Student: The target is an NRDE family protein: MCLLAIAFNHRPDVALAVCSNRDEFYQRPTLPMHWWQDMPVLAGRDKKEGGTWMGLSRSGRFAAVTNFRDLSKPGFHEARPKSRGNLVTDFLCSQASAQNWVNSVLESLDLYGGFNLLIYDGEQLLYLNNFNNQVRSLEPGIYALSNHLLDSPWPKVDYARQRLTETLDDQRSNQQICDDLLGLLEKNQNYPDHLLPDTGVSADWERRLSSAFIVAEDYGTRASTSIVLSNSGSSVAERTYIKGIAEQSEIFTF

The starting nanobody is: QVQLVESGGGLVQAGGSLRLSCAASGRTYIIFRVGWFRQAQGKEREFVATIILEDDFTYYTNSVKGRFTISRDDATNTVYLQMNSLKPEDTAIYYCAAALDLFGLSLERTSEFNYWGQGTQVTVSS

Structure prediction before any mutation:
């Protein structure tokens, strides 16, 4: 939910490489990544809304969603009719191309809270947000995202992009890439105030959330996930946490 | 620039019910979380319940789970605390509070809440 880096066709043998941290209240009930029984999705599951923030299909589709933080909108932050996690599951279960699927949802974007969405159909990687209704077909390269627009110049976004690049350039096996990306995501470091973004929230809040790996009293990184989709197969690794202490680790190959 | 006004307090017999209201006015779009706190005479203010307005995630202190329900109404910018099966130990001044942080780092700490109402008295007789 809070930090994602993604490499698209950066290396000829690796179509997609992803590393992600999901930050949330520890008290929010969730399931770690697993193959769902009711639909053909590999993902964690939010037990409140029944959806997910990031997942894969057995056919090699990928989707991830982050919340967009925009404090300029009027009224209470409404409970929107549709959960943003449904964007992920709907795409993963679709047979449509990424472009056709995006076209089919453009008229309903206001039914969701503010979001960034990355979707991969096996050929194209598309970025969509409902803040300025931007749709981008991404060129081969490395991208990163937090709770603002794609590649916003936040210190942890820059860090994740740089480390993903270095990991992929070192000619490693898919499993070695997954393991290294999990290790990268476990960095608990705050940045000096002058490097922090000004998003309209308090400076104390910006400092506490500046780390790639967050540990606070009731909130923090709940899961770190790495994904490699390559010509020789797919690897996924996930580690879950409560208050910075590892709880479970899982590996999926397919 | 946010004002909060509680209402709905009063005297009730043990086992009874009350619904408290917290009406928000001013720049309400900057509120991401509303909490209910209470303070019994001679005691420190304690957490009761909170709701995150974006997706209605709710969290309760253990002593009120299953008896109290927090909810919201966007049309009136109001948050409610439905209190059922009231006990004499629920007697307190009840305060609503609003937090401006998107995902406040503590659910229960008063320092995470930026705006406070004046309080409403709830008295539960035995």
């Amino acid at each position: 939910m809070c930090l994602l880096a993604i490499a698209f066709n950066h290396r000829p043998d690796v179509a997609l490489a992803v590393c992600s941290n999901r930050d949330e209240f520890y008290q929010r009930p969730t399931l770690p990544m697993h193959w769902w029984q009711d639909m053909p999705v590999l993902a964690g599951r939010d037990k409140k809304e029944g959806g997910t923030w990031m997942g894969l299909s057995r056919s090699g589709r990928f989707a991830a969603v982050t919340n967009f933080r925009d404090l300029s909108k009027p009224g209470f932050h409404e409970a929107r009719p549709k959960s943003r996690g449904n964007l992920v599951t709907d795409f993963l279960c679709s047979q449509a191309s990424a472009q056709n699927w995006v076209n089919s949802v453009l008229e309903s974007l206001d039914l969701y809270g503010g979001f960034n969405l990355l979707i991969y159909d096996g050929e194209q990687l598309l970025y969509l947000n409902n803040f300025n209704n931007q749709v981008r077909s991404l060129e081969p390269g490395i991208y990163a995202l937090s709770n603002h627009l794609l590649d916003s110049p936040w210190p942890k976004v820059d860090y994740a992009r740089q480390r993903l690049t270095e990991t992929l350039d070192d000619q490693r096996s898919n499993q070695q890439i997954c393991d290294d990306l999990l290790g990268l995501l476990e960095k608990n470091q705050n940045y000096p105030d002058h490097l922090l973004p000004d998003t309209g929230v308090s400076a104390d809040w910006e400092r506490r959330l500046s780390s790639a790996f967050i540990v606070a009293e009731d909130y923090g990184t709940r899961a770190s996930t790495s994904i490699v989709l390559s010509n020789s197969g797919s690897s996924v690794a996930e580690r879950t946490y409560i208050k910075g202490i590892a709880e479970q680790s899982e590996i999926f190959t397919f | 620039q946010v004002q909060l006004v509680e209402s709905g307090g009063g005297l009730v017999q043990a086992g009874g019910s009350l619904r408290l209201s917290c009406a928000a006015s001013g720049r309400t779009y900057i509120i991401f979380r509303v909490g209910w706190f209470r303070q019994a005479q001679g005691k420190e203010r304690e957490f009761v319940a909170t709701i995150i307005l974006e997706d209605d995630f709710t969290y309760y202190t253990n002593s009120v789970k299953g008896r109290f329900t927090i909810s919201r109404d966007d049309a009136t910018n109001t948050v409610y605390l439905q209190m059922n099966s009231l006990k004499p130990e629920d007697t307190a001044i009840y305060y609503c509070a609003a937090a401006l942080d998107l995902f406040g780092l503590s659910l229960e700490r008063t320092s995470e809440f930026n705006y406070w109402g004046q309080g409403t008295q709830v008295t539960v007789s035995s």

Tutor: Every structure and binding effect here is a computed, presumably reasonable guess, and none is measured.

Student: Numbering each chain sequentially, what comes of tryptophan in place of the nanobody's Asp55 and leucine in place of Phe57?

Tutor: Predicted binding is weaker. In CDR2, Asp55 forms a salt bridge with target Arg28, while Phe57 rests against target Gln27, Arg28 and Lys48. Losing the charge or the ring could matter, but the candidate cannot be placed reliably.

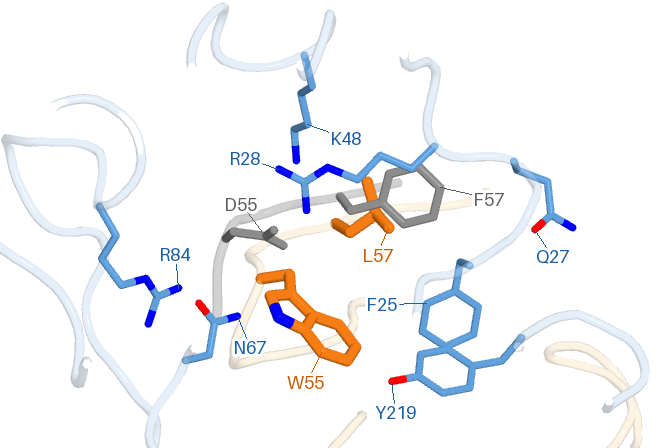
Tryptophan in place of Asp55 and leucine in place of Phe57 near target Arg28 and Lys48, with old side chains gray, new ones orange and target residues blue. The close-ups each come from a single predicted structure, whose polar contacts are dashed; the text counts only contacts that most of the models share.

Student: And leucine in place of Tyr59?

Tutor: Predicted affinity is lower. This CDR2 tyrosine lies against target Gln27, which a shorter leucine may not reach, though its position is uncertain.

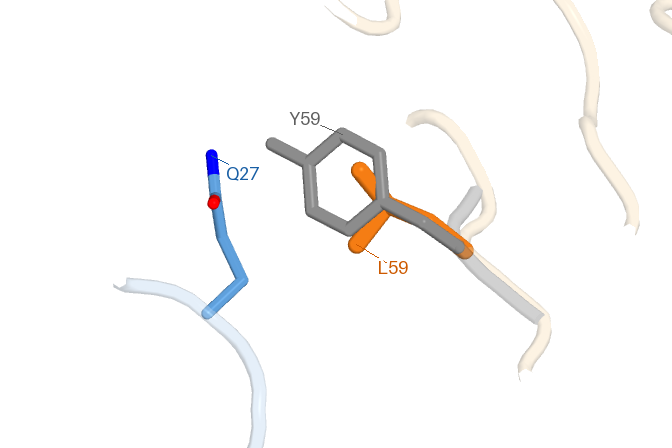
Leucine in place of Tyr59, with target Gln27.

Student: What about glutamine in place of Asp55 and methionine in place of Leu107?

Tutor: The pair weakens predicted binding. Glutamine lacks the charge for target Arg28, and flexible methionine replaces a CDR3 leucine nestled against target Phe25, Gln27 and Asp218. No dependable structure emerges, and either mutation could be responsible.

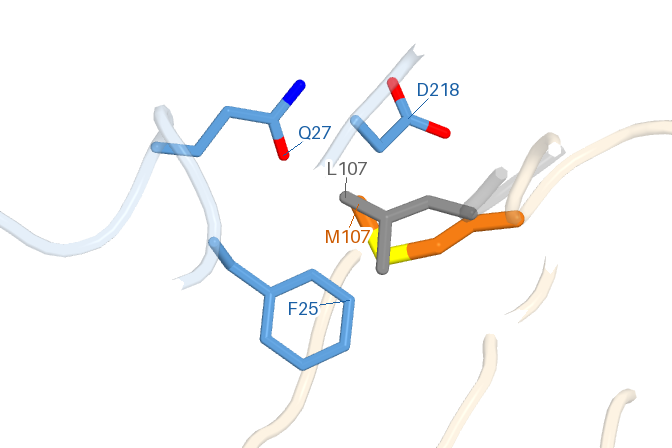
Methionine in place of Leu107, with target Phe25, Gln27 and Asp218.

Student: Phenylalanine in place of Tyr29, with leucine in place of Phe57?

Tutor: Predicted affinity falls. Tyr29 in CDR1 touches target Leu71, Lys73 and Pro74, and the new contacts are unclear. Both candidates carrying Leu57 fare worse, which suggests, without proving, that position 57 prefers a ring.

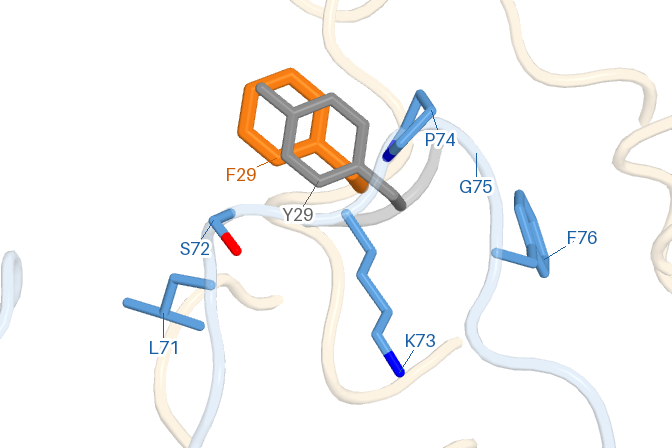
Phenylalanine in place of Tyr29, with target Leu71, Lys73 and Pro74.

Student: How about histidine in place of Ser106 and glutamate in place of Arg109?

Tutor: Binding is predicted to be weaker, so the start remains the parent sequence. In CDR3, Ser106 only grazes the target, but Arg109 pairs with target Glu217. Glutamate could turn that attraction into repulsion, although the candidate's placement is doubtful.

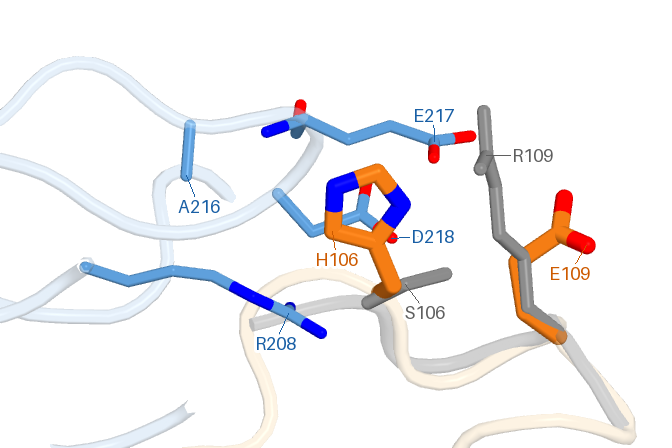
Histidine in place of Ser106 and glutamate in place of Arg109, overlaid on the earlier pose near target Glu217 and Asp218.

Student: Tryptophan in place of Phe57 and phenylalanine in place of Leu102?

Tutor: Predicted binding is much stronger, and this becomes the parent sequence. The broader Trp57 ring keeps target Gln27 and Arg28 and trades Lys48 for Phe25. In CDR3, Leu102 only brushes target Leu71, whereas Phe102 settles against target Trp205.

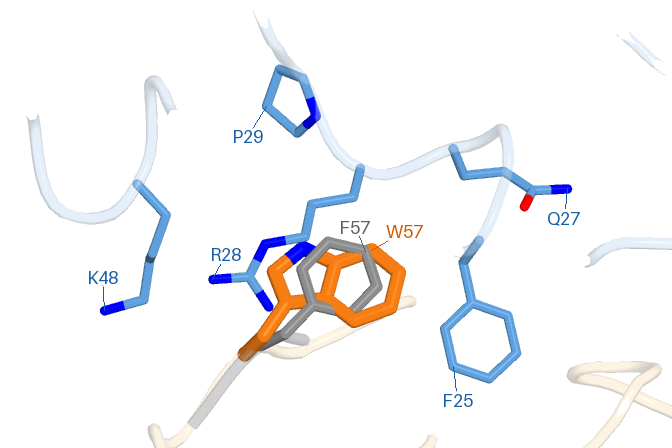
Tryptophan in place of Phe57, with target Phe25, Gln27 and Arg28.

Student: What if leucine returns in place of Phe102?

Tutor: Predicted affinity hardly changes. Leucine meets target Arg69 instead of Trp205. Since the earlier gain survives, Trp57 appears to supply most of it. The parent sequence keeps Phe102.

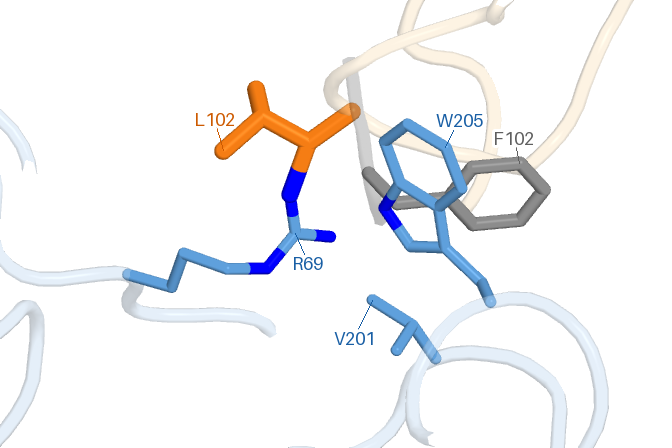
Leucine in place of Phe102, with target Arg69 and Trp205.

Student: Leucine in place of Phe32 and tyrosine in place of Leu107?

Tutor: Predicted affinity is far lower, with no trustworthy arrangement. Phe32 in CDR1 now only skims target Arg69, while Leu107 fits against target Phe25, Gln27 and Asp218. Tyrosine may be too bulky there, but neither mutation is isolated.

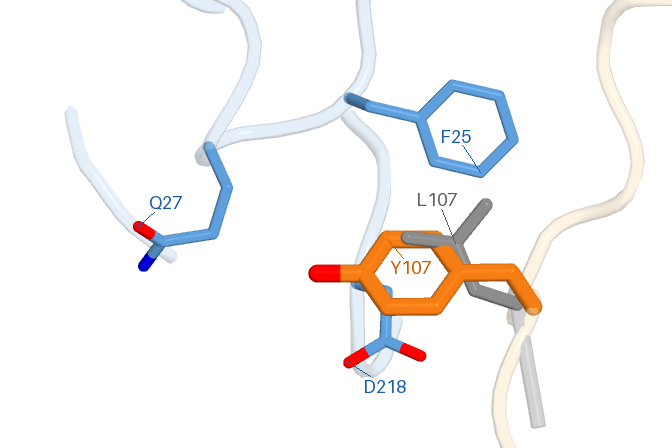
Tyrosine in place of Leu107, with target Phe25, Gln27 and Asp218.

Student: And phenylalanine in place of Tyr29 alone?

Tutor: Predicted binding is about the same, so Tyr29 stays. Without the hydroxyl, the ring keeps target Pro74, but contacts with target Lys73 and Gly75 disappear, and nearby binder residues leave target Phe76. Those contacts may contribute little.

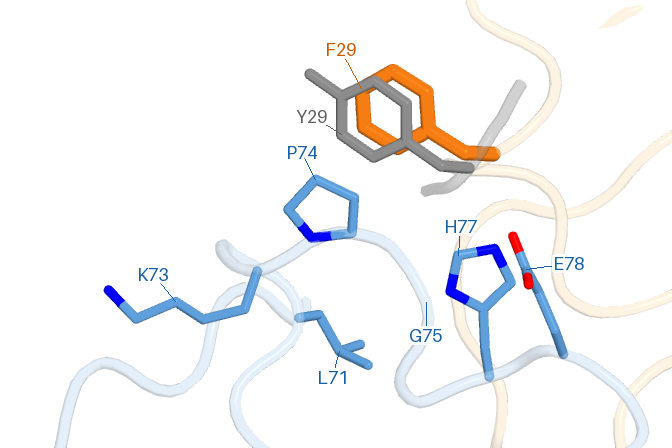
Phenylalanine in place of Tyr29, with target Lys73, Pro74 and Gly75.

Student: What about valine in place of Leu100 and phenylalanine in place of Leu105?

Tutor: Predicted affinity rises, and both CDR3 mutations enter the parent sequence. Phe105 keeps leucine's contacts with target Trp205, Arg208, Ala216 and Tyr219, reaches Leu209, and adds a backbone hydrogen bond with Tyr219. The ring plausibly fills this largely hydrophobic patch better. Position 100 makes little contact either way, and binder Phe32 gains target Leu71 and His77, so the credit remains shared.

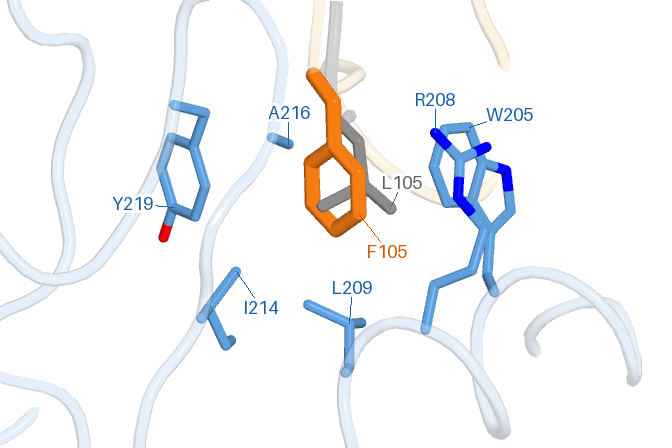
Phenylalanine in place of Leu105, with target Trp205, Leu209 and Tyr219.

Student: Tyrosine in place of Asp55 and isoleucine in place of Ser106?

Tutor: Predicted binding weakens sharply. Although Asp55 sits near target Glu49, a like charge, it still bridges to Arg28, and Ser106 now hydrogen-bonds to target Asp218. Removing the charge and the serine hydroxyl probably costs these interactions, but the new geometry is unresolved.

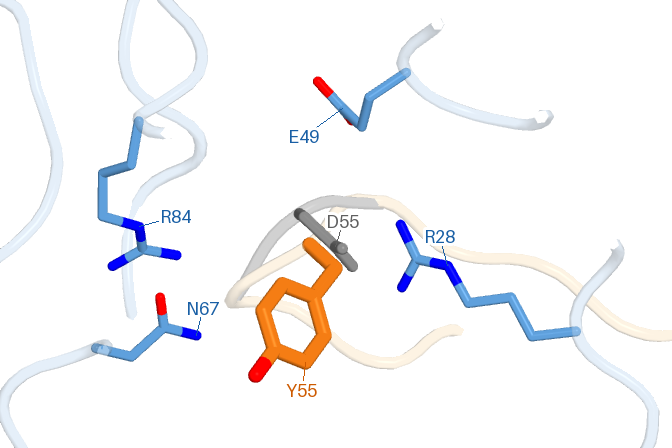
Tyrosine in place of Asp55, overlaid on the earlier pose near target Arg28 and Glu49.

Student: What does phenylalanine in place of Tyr29 do in this parent sequence?

Tutor: Here predicted affinity is higher, and the mutation is kept. The ring still touches target Pro74 while hydrogen bonds to Gly75 and His77 vanish, so local contacts don't explain the gain. Elsewhere, binder Glu112 gains a salt bridge with target Arg208, perhaps through a small shift of the nanobody. The same mutation can fare differently in different backgrounds.

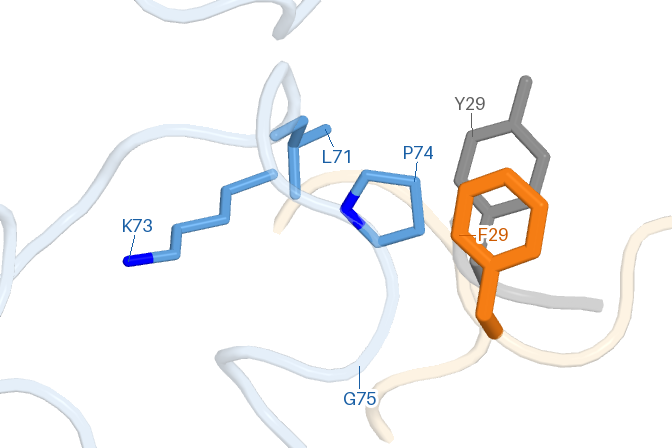
Phenylalanine in place of Tyr29, with target Pro74 and Gly75.

Student: Arginine in place of Phe102?

Tutor: That gives far weaker predicted binding. Phe102 now lies against target Trp205, Leu209 and Tyr219. Arginine gives up those contacts and ends up near target Arg84, another positive charge. With leucine tolerated earlier, this position seems to need a hydrophobic side chain.

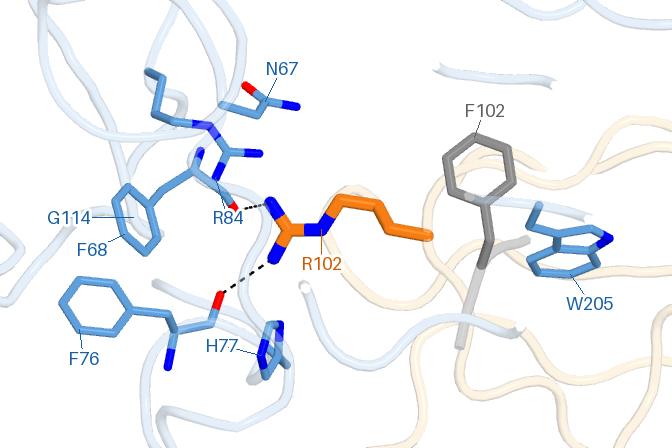
Arginine in place of Phe102, with target Arg84 and Trp205.

Student: Tryptophan in place of Glu54 and glutamate in place of Trp57?

Tutor: Predicted affinity drops steeply, and the complex is too uncertain to read. CDR2 loses both the charge that pairs Glu54 with target Arg84 and the ring covering target Phe25, Gln27, Arg28 and Lys48. Either loss could explain it.

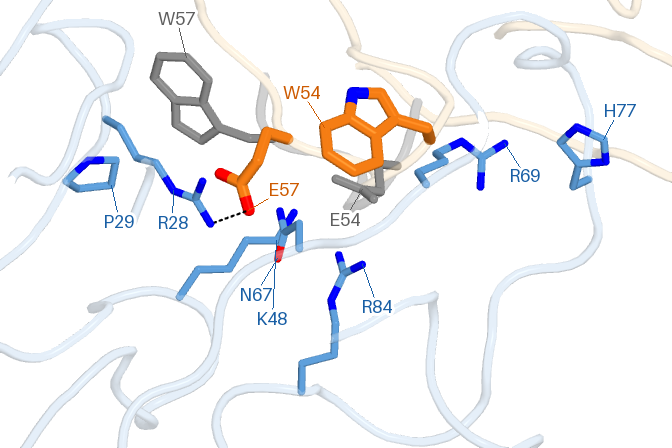
Tryptophan in place of Glu54 and glutamate in place of Trp57, with target Arg28, Lys48 and Arg84.

Student: Which candidate is best overall?

Tutor: The one carrying Phe29, Trp57, Val100, Phe102 and Phe105, with far stronger predicted binding than the start: QVQLVESGGGLVQAGGSLRLSCAASGRTFIIFRVGWFRQAQGKEREFVATIILEDDWTYYTNSVKGRFTISRDDATNTVYLQMNSLKPEDTAIYYCAAAVDFFGFSLERTSEFNYWGQGTQVTVSS

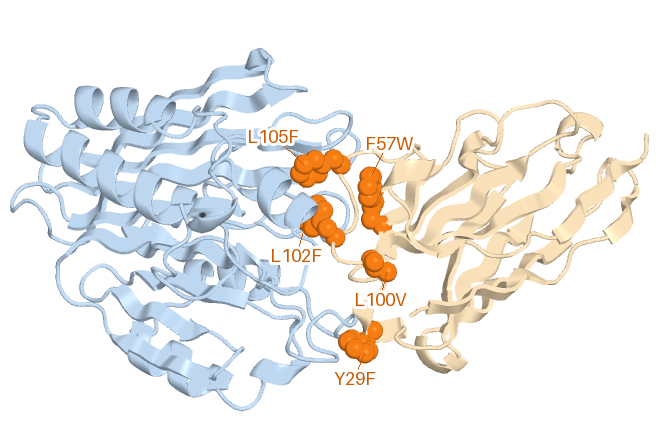
The final complex, with the target pale blue, the binder pale orange and the mutated side chains as orange spheres.

Student: So what does this target want from a binder?

Tutor: The predictions favor a large aromatic at binder position 57, against target Phe25, Gln27 and Arg28, with Tyr59 and Leu107 retained nearby. They also favor a hydrophobic residue at 102 and phenylalanine at 105, against target Trp205, Leu209 and Tyr219. Phe29 helps only in the background containing Val100 and Phe105.

Binder Glu54, Asp55 and Arg109 complement target Arg84, Arg28 and Glu217, respectively, and seem worth keeping, though that evidence comes from paired mutations. The predictions argue against arginine at 102 and leucine at 59 and, less directly, against losing the ring at 57 or enlarging Leu107.